The target is the tryptophan synthase alpha chain (trpA) of Haloarcula marismortui: MGLERAFADEPAFVPYLAAGDPNYEASLEYVEALARGGADVIELGLPFSEPIAEGKTIQNAIVRSLEAGMTPDRFFQFVEDLDVDVPLVCMTYYNLIYQYGEGDSESRSDSENASGETASQGPRPFVEKAAAVGIEGLVVPDLPGEEAGPLRTACDEFDLDLVFIVAPTTKGDRLERMLEQVSGYVYVQARLGVTGAREDVDDATEDSLARLSDWDVPKAVGFGIKTGAHAERIVSAGADGIIVGSALVDIVAEGHENGDSTDAVADRLEAKARELKEGALRGAAERPQPERT

The starting binder is a nanobody, numbered sequentially along its chain: EVQLVESGGGLVQAGGSLRLSCAASGSTFSDNAMGWYRQAPGKQRVVVAVITSGGSTKYSNSVKGRFTISRDNAKNTVYLQMNSLKPEDTAVYYCARTYYGDYFTLFDHWGQGTQVTVSS

This is the structural model for those sequences.
């Protein structure tokens, strides 16, 4: 039982950080702080050059990590250097996964033509290395389910989970095909609506959870979760876990900009992680329970 | 159900121009970022250009200065104006609709693609 185990006994808290932000050594301490704060799974972003992502917070985190020297090989070393007991998931984009096989090809001499050009081995070399260093799953946002075959095959070979993302528009046959291929958990894209004096789970998120309610896969909800109160509402609405990224990346960014010590930033991350995990636990306690069964 | 339909591809001489269109049906895209991607023979699909819902644009280095992405939300259409085309621009060009996640960009729909061939 792969990543599903993290959702078995209580709602999971799944934080994200860009690996190596703002530098290698600080980032190790920040990820370890999230584990101390109650993370059940940690998603590590493997930055790729040309960060075309929209949000300034995440773009800046990717740039800080890349400027501090993060590469796929340093990422794998980073994973080996982490001292955490929770499952690790790599979040990256498919082109980086595919290109790793091209760049790590000196051992593929039978695939190389006379001019020194190499044939790609597809995603397999990346997945093999990820498994070898202890990564337990992948999230690949630019790879739709219908194109995931080669990656799914490599993940099955090396026992990695492949987590799929459900958007509000993921419905019908497309959703069913995705759910037949998913392993570990499903990332449910959420949006928190703010009207008046309170924040609520929006209709699109509630609809996504309802569509998924007949499926046995754990449902982790992400986007816009910043507080324990947000986590509480999401889990009470039916989520099996919460996924939080930008709120944590903001803590790293502010500490870096202010020149705060690594220990001070790690303490704030641990405290925020605890707040989020406790909020998730409160949300689970609010769900209706059968009187007995 | 959302469909994305690309058009405007074809054969063109090096140095020439083409304008690609991508029309969405079944849903509007005014709240989404849109992108153009391309896949050369035997290669993986790579980013060409992205335009946000608010109209901000980004380009890959290989096309910057030559290609222009734009959108017409009233027509539910995104465009790619390709100038000064080179043989290495030969590819199938795909339109994609995205959702912005908390720390990633999700590509939730892809078009069927339109072939662009640039002869030397």

All structures and effects on binding described here are computed, and none has been tested by experiment.

What happens if we mutate the binder's aspartate 102 to leucine? This CDR3 residue lies against the target's Phe223, Gly245 and Ser246, hydrogen bonding to the backbone of the latter two and to the serine's side chain. The mutation is expected to hurt badly, and is dropped. The model can no longer place the binder with confidence. A carboxylate suits backbone amides and a hydroxyl, so leucine, which cannot make these bonds, probably removes an anchor.

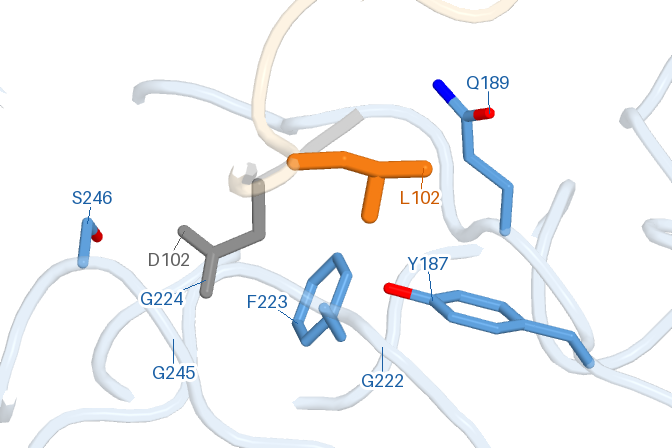
Aspartate 102 to leucine, with the old side chain in gray, the new one in orange, and target residues including Phe223, Gly245 and Ser246 in blue. Here and below, any dashes link polar atoms that lie close in one sampled model; some don't hold up in repeat predictions, and the text doesn't count them.

What about leucine 106 to isoleucine, where CDR3 rests on the target's Ile165 and Ala167? This step is predicted to be helpful and becomes the best design so far. Isoleucine keeps Ile165 and trades Ala167 for Gln189, while the binder's Phe107 loses a backbone hydrogen bond to the target's Pro141. Branching nearer the backbone may seat the loop a little differently.

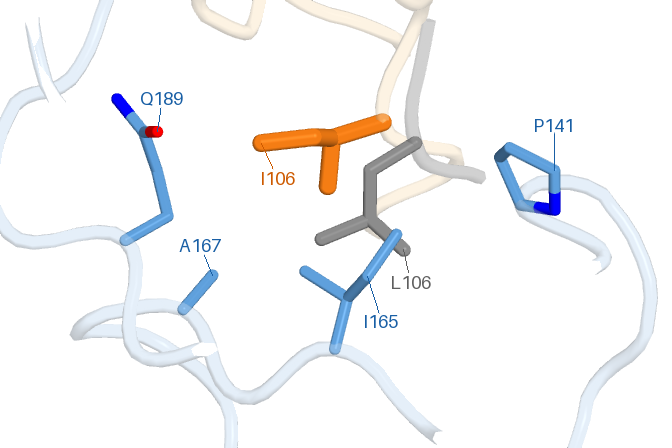
Leucine 106 to isoleucine, beside the target's Pro141, Ile165, Ala167 and Gln189.

How does CDR3 respond to tyrosine 99 to tryptophan, aspartate 102 to leucine, tyrosine 103 to valine and histidine 109 to tryptophan? Tyr99 touches the target's Leu192, Asp102 holds Gly245 and Ser246, and His109 grazes Thr169 and Arg174. Tyr103 fills a target pocket lined by Tyr16, Ile58, Met91, Tyr187 and Ile243, and hydrogen bonds to Glu43.

By the model, this variant is far less likely to bind, so it is set aside. Both tryptophans find contacts, but Leu102 makes none of the aspartate's hydrogen bonds, and Val103 reaches only the target's Tyr16. The emptied pocket probably adds to the damage already seen with Leu102 alone.

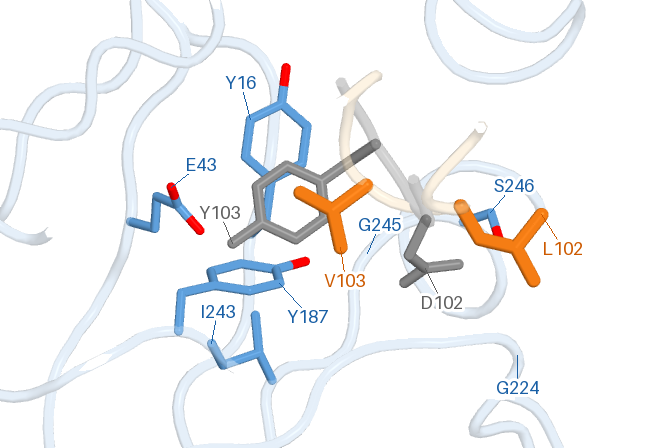
Tyrosine 103 to valine and aspartate 102 to leucine, near the target's Tyr16, Glu43, Gly245 and Ser246.

What if CDR3 instead takes arginine 97 to phenylalanine, glycine 101 to threonine, aspartate 102 to leucine, tyrosine 103 to proline and isoleucine 106 to glutamine? Arg97 has no stable partner here, Gly101 brushes the target's Gln189, Ile106 meets Ile165 and Gln189, and Asp102 and Tyr103 sit as just described. The combination is predicted to be very harmful and is discarded. No reliable bound structure emerges. Losing Asp102 could be enough, though proline also removes the pocket-filling ring and may distort the loop.

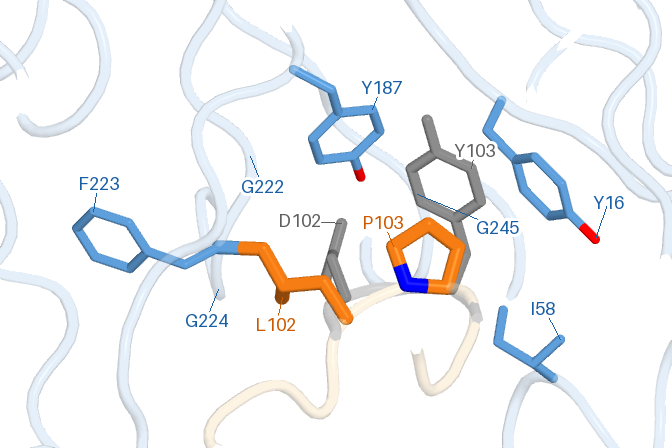
Tyrosine 103 to proline and aspartate 102 to leucine, among the target's Tyr16, Ile58, Tyr187 and Gly245.

What do we get from asparagine 32 to aspartate and alanine 33 to histidine in CDR1, with isoleucine 106 to leucine, phenylalanine 107 to tyrosine and histidine 109 to tyrosine in CDR3? Asn32 has no lasting contact, and Ala33 skims the target's Ala53. Ile106 touches the target's Ile165 and Gln189, Phe107 lies on Tyr93 and Asp142, and His109 just reaches Thr169 and Arg174.

Together they are expected to help a great deal, making this the best design so far. Tyr109 hydrogen bonds to the target's Arg174 and the backbone of Thr169. Tyr107 keeps the old partners, Leu106 touches Ile165, and neither CDR1 residue holds the target. Elsewhere, the binder's Val50 and Asn61 pick up the target's Ile52 and Glu50, respectively. Tyrosine's longer reach at 109 is a tempting explanation, but no mutation is isolated here.

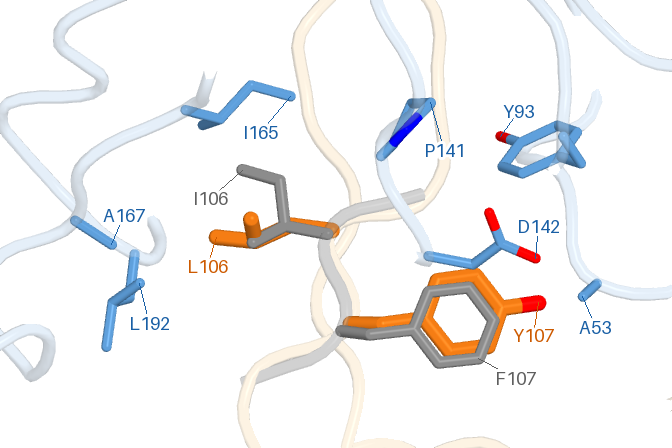
Phenylalanine 107 to tyrosine and isoleucine 106 to leucine, with the target's Tyr93, Asp142 and Ile165.

Does anything change with serine 56 to aspartate and leucine 106 to isoleucine? Ser56, in CDR2, has no regular partner, and Leu106 leans on the target's Ile165. The pair is predicted to be harmless but no help, and is not kept. Asp56 stays free and Ile106 shifts to the target's Gln189, perhaps an even trade in this setting.

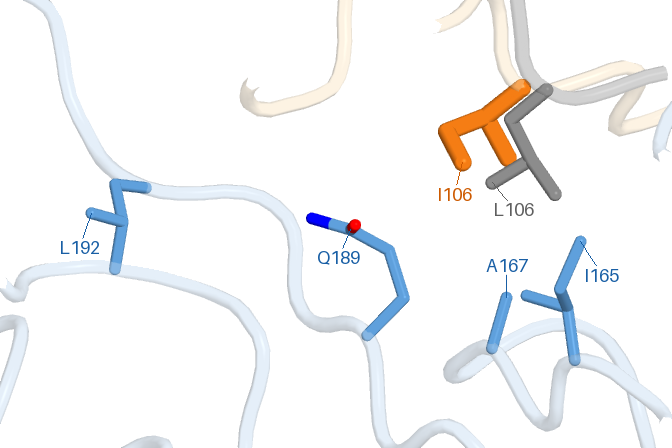
Leucine 106 to isoleucine, among the target's Ile165, Ala167, Gln189 and Leu192.

And if serine 56 to aspartate comes with aspartate 32 to asparagine, when neither old residue holds the target? Predicted binding hardly moves, and the best design so far stands. The replacements make no stable contacts either, which may be why moving a charge between them matters so little.

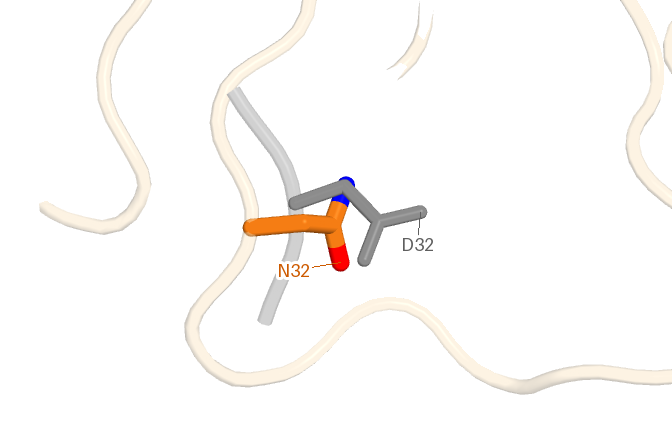
Aspartate 32 to asparagine, with no target residue near enough to draw.

What would you expect of aspartate 32 to alanine, leucine 106 to isoleucine and tyrosine 109 to histidine? Asp32 is free, Leu106 touches the target's Ile165, and Tyr109 bonds to Thr169 and Arg174. The model finds this variant about as likely to bind, and it is not carried forward. Ala32 stays free, Ile106 meets the target's Gln189 and Leu192, and His109 only grazes Arg174. So either the tyrosine's hydrogen bonds are dispensable, or the other mutations make up for them.

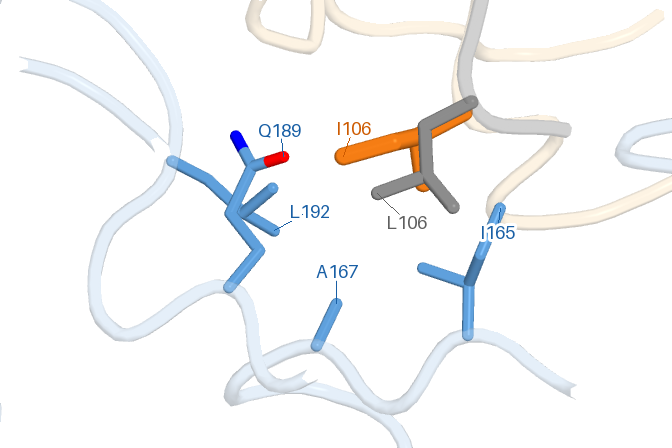
Leucine 106 to isoleucine, near the target's Ile165, Gln189 and Leu192.

How about aspartate 31 to glutamate with leucine 106 to isoleucine? Asp31, in CDR1, brushes the target's Thr195, and Leu106 still sits on Ile165. This step is expected neither to help nor to hurt, so nothing is adopted. Ile106 moves to the target's Gln189, while the target's Arg191 gains a backbone hydrogen bond with Glu31 and a salt bridge with the binder's Asp32. Losses elsewhere, including Val50's contact with the target's Ile52, may cancel these gains.

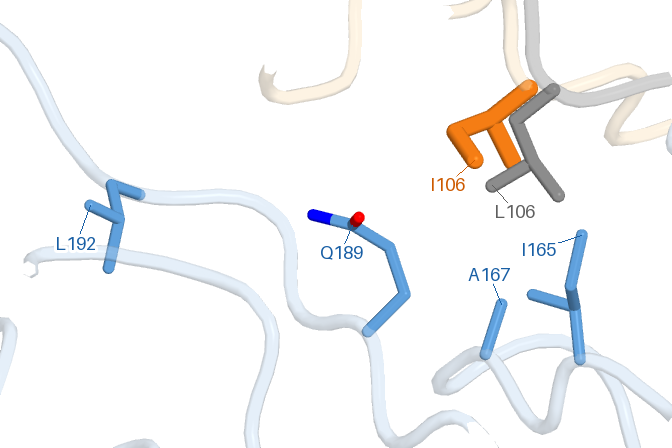
Leucine 106 to isoleucine, shown with the target's Ile165, Ala167 and Gln189.

What if aspartate 31 to glutamate and leucine 106 to isoleucine are joined by aspartate 32 to alanine? Again, Asp31 skims the target's Thr195, Leu106 touches Ile165, and Asp32 has no partner. The result is slightly more likely to bind, by the model, and becomes the best design so far. Ile106 rests on the target's Gln189, and the binder's Tyr99 gains the target's Gly193. Only Ala32 separates this from the previous step, but neither it nor Glu31 holds the target, so the contacts do not clearly explain the small gain.

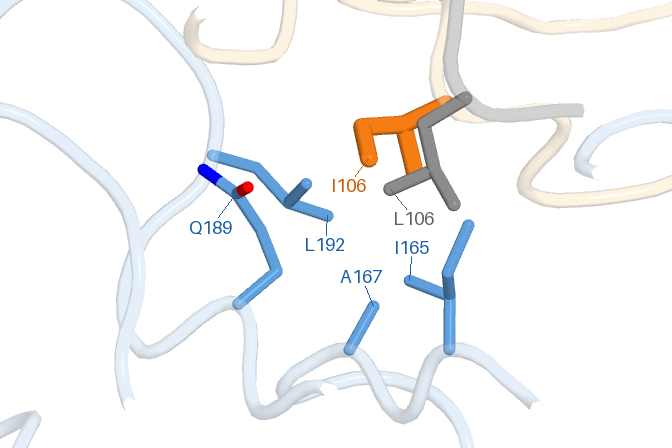
Leucine 106 to isoleucine, alongside the target's Ala167, Gln189 and Leu192.

What does serine 56 to aspartate do alone, starting from a serine with no lasting contact? It is predicted to make no real difference and is left out. Aspartate finds no partner either, suggesting that this position contributes little.

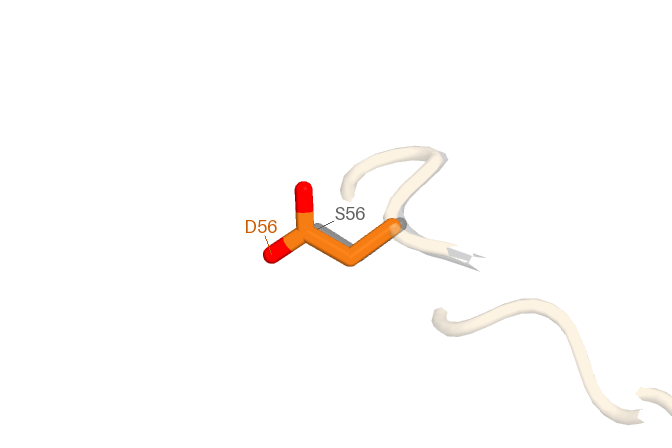
Serine 56 to aspartate, with no target residue close enough to show.

And what of glutamate 31 to aspartate, serine 56 to aspartate and isoleucine 106 to leucine? Of the old residues, only Ile106 touches the target, at Gln189. Expected binding is about level, and the best design so far is unchanged. Both aspartates are free, and Leu106 returns to the target's Ile165 and Ala167. The site seems to accept either isomer, with any advantage depending on the surrounding sequence.

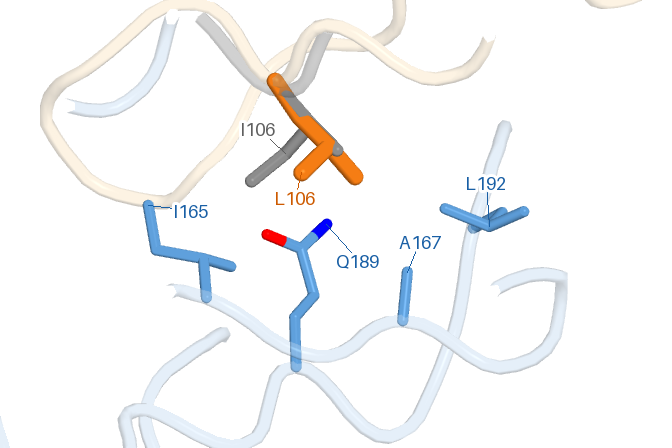
Isoleucine 106 to leucine, beside the target's Ile165, Ala167 and Gln189.

What follows from arginine 97 to threonine, at the base of CDR3, where the arginine just brushes the target's Thr169? The mutation is expected to hurt and is rejected. Thr97 has no stable contact. The binder's Tyr99 leaves the target's Leu192 and Gly193 for Gln189, and Tyr109 loses its hydrogen bond to the target's Arg174, which gains a salt bridge with Asp108. Arginine may therefore serve mainly to shape the loop.

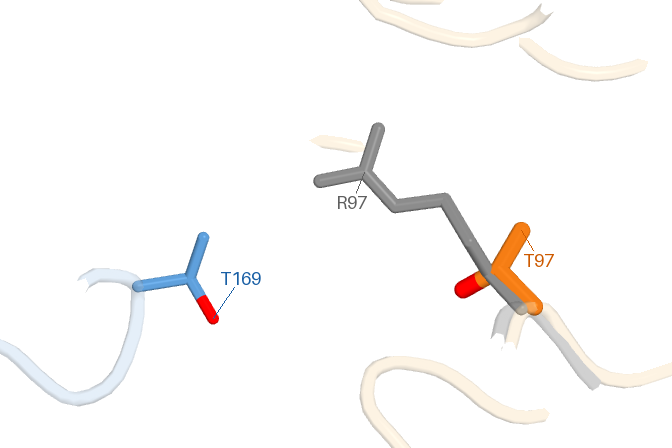
Arginine 97 to threonine, near the target's Thr169.

What happens with aspartate 108 to serine? This CDR3 aspartate lies against the target's Thr169 and hydrogen bonds to it, while its backbone bonds to Arg174. By the model, binding becomes far less likely, so aspartate stays. Serine keeps both hydrogen bonds but loses the close fit against Thr169, and the binder's Val47 and Val50 slip off the target's Ile52. The contacts explain so large an effect only in part; a negative charge near Arg174 may be what is missing.

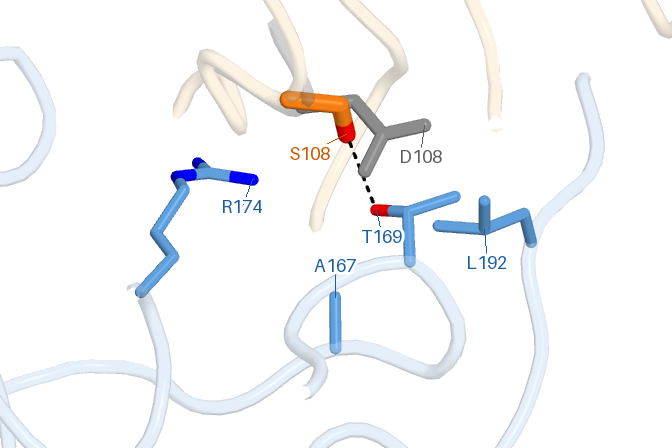
Aspartate 108 to serine, with the target's Ala167, Thr169 and Arg174.

The best design overall carries Glu31, Ala32, His33, Ile106, Tyr107 and Tyr109, and the model finds it far more likely to bind than the start: EVQLVESGGGLVQAGGSLRLSCAASGSTFSEAHMGWYRQAPGKQRVVVAVITSGGSTKYSNSVKGRFTISRDNAKNTVYLQMNSLKPEDTAVYYCARTYYGDYFTIYDYWGQGTQVTVSS

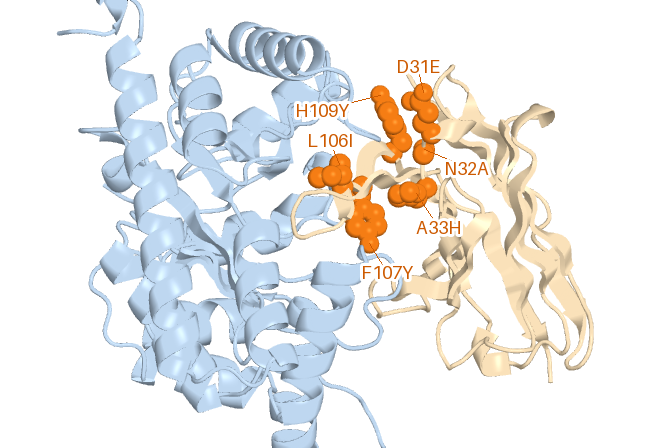
The whole final complex, with the target in pale blue, the binder in pale orange, and side chains that differ from the start as orange spheres.

What, then, does this target want? The predictions favor an interface carried by CDR3, with aspartate at 102 for the target's Gly245 and Ser246, aspartate at 108 beside Thr169 and Arg174, and arginine at 97, probably as support. The modeled core is aromatic: Tyr103 reaches the target's Glu43, and Phe104 lies among Met91, Pro141, Ile165 and Tyr187, though neither was mutated alone. Unvaried framework residues add salt bridges, from Lys43 and Arg45 to the target's Glu102 and Glu147.

Position 106 suits isoleucine or leucine. Tyrosines at 107 and 109 accompany the largest predicted gain without being shown to cause it, and positions 31, 32 and 56 tolerate the residues tried. The predictions argue against leucine at 102, serine at 108, threonine at 97 and, less certainly, giving up the ring at 103.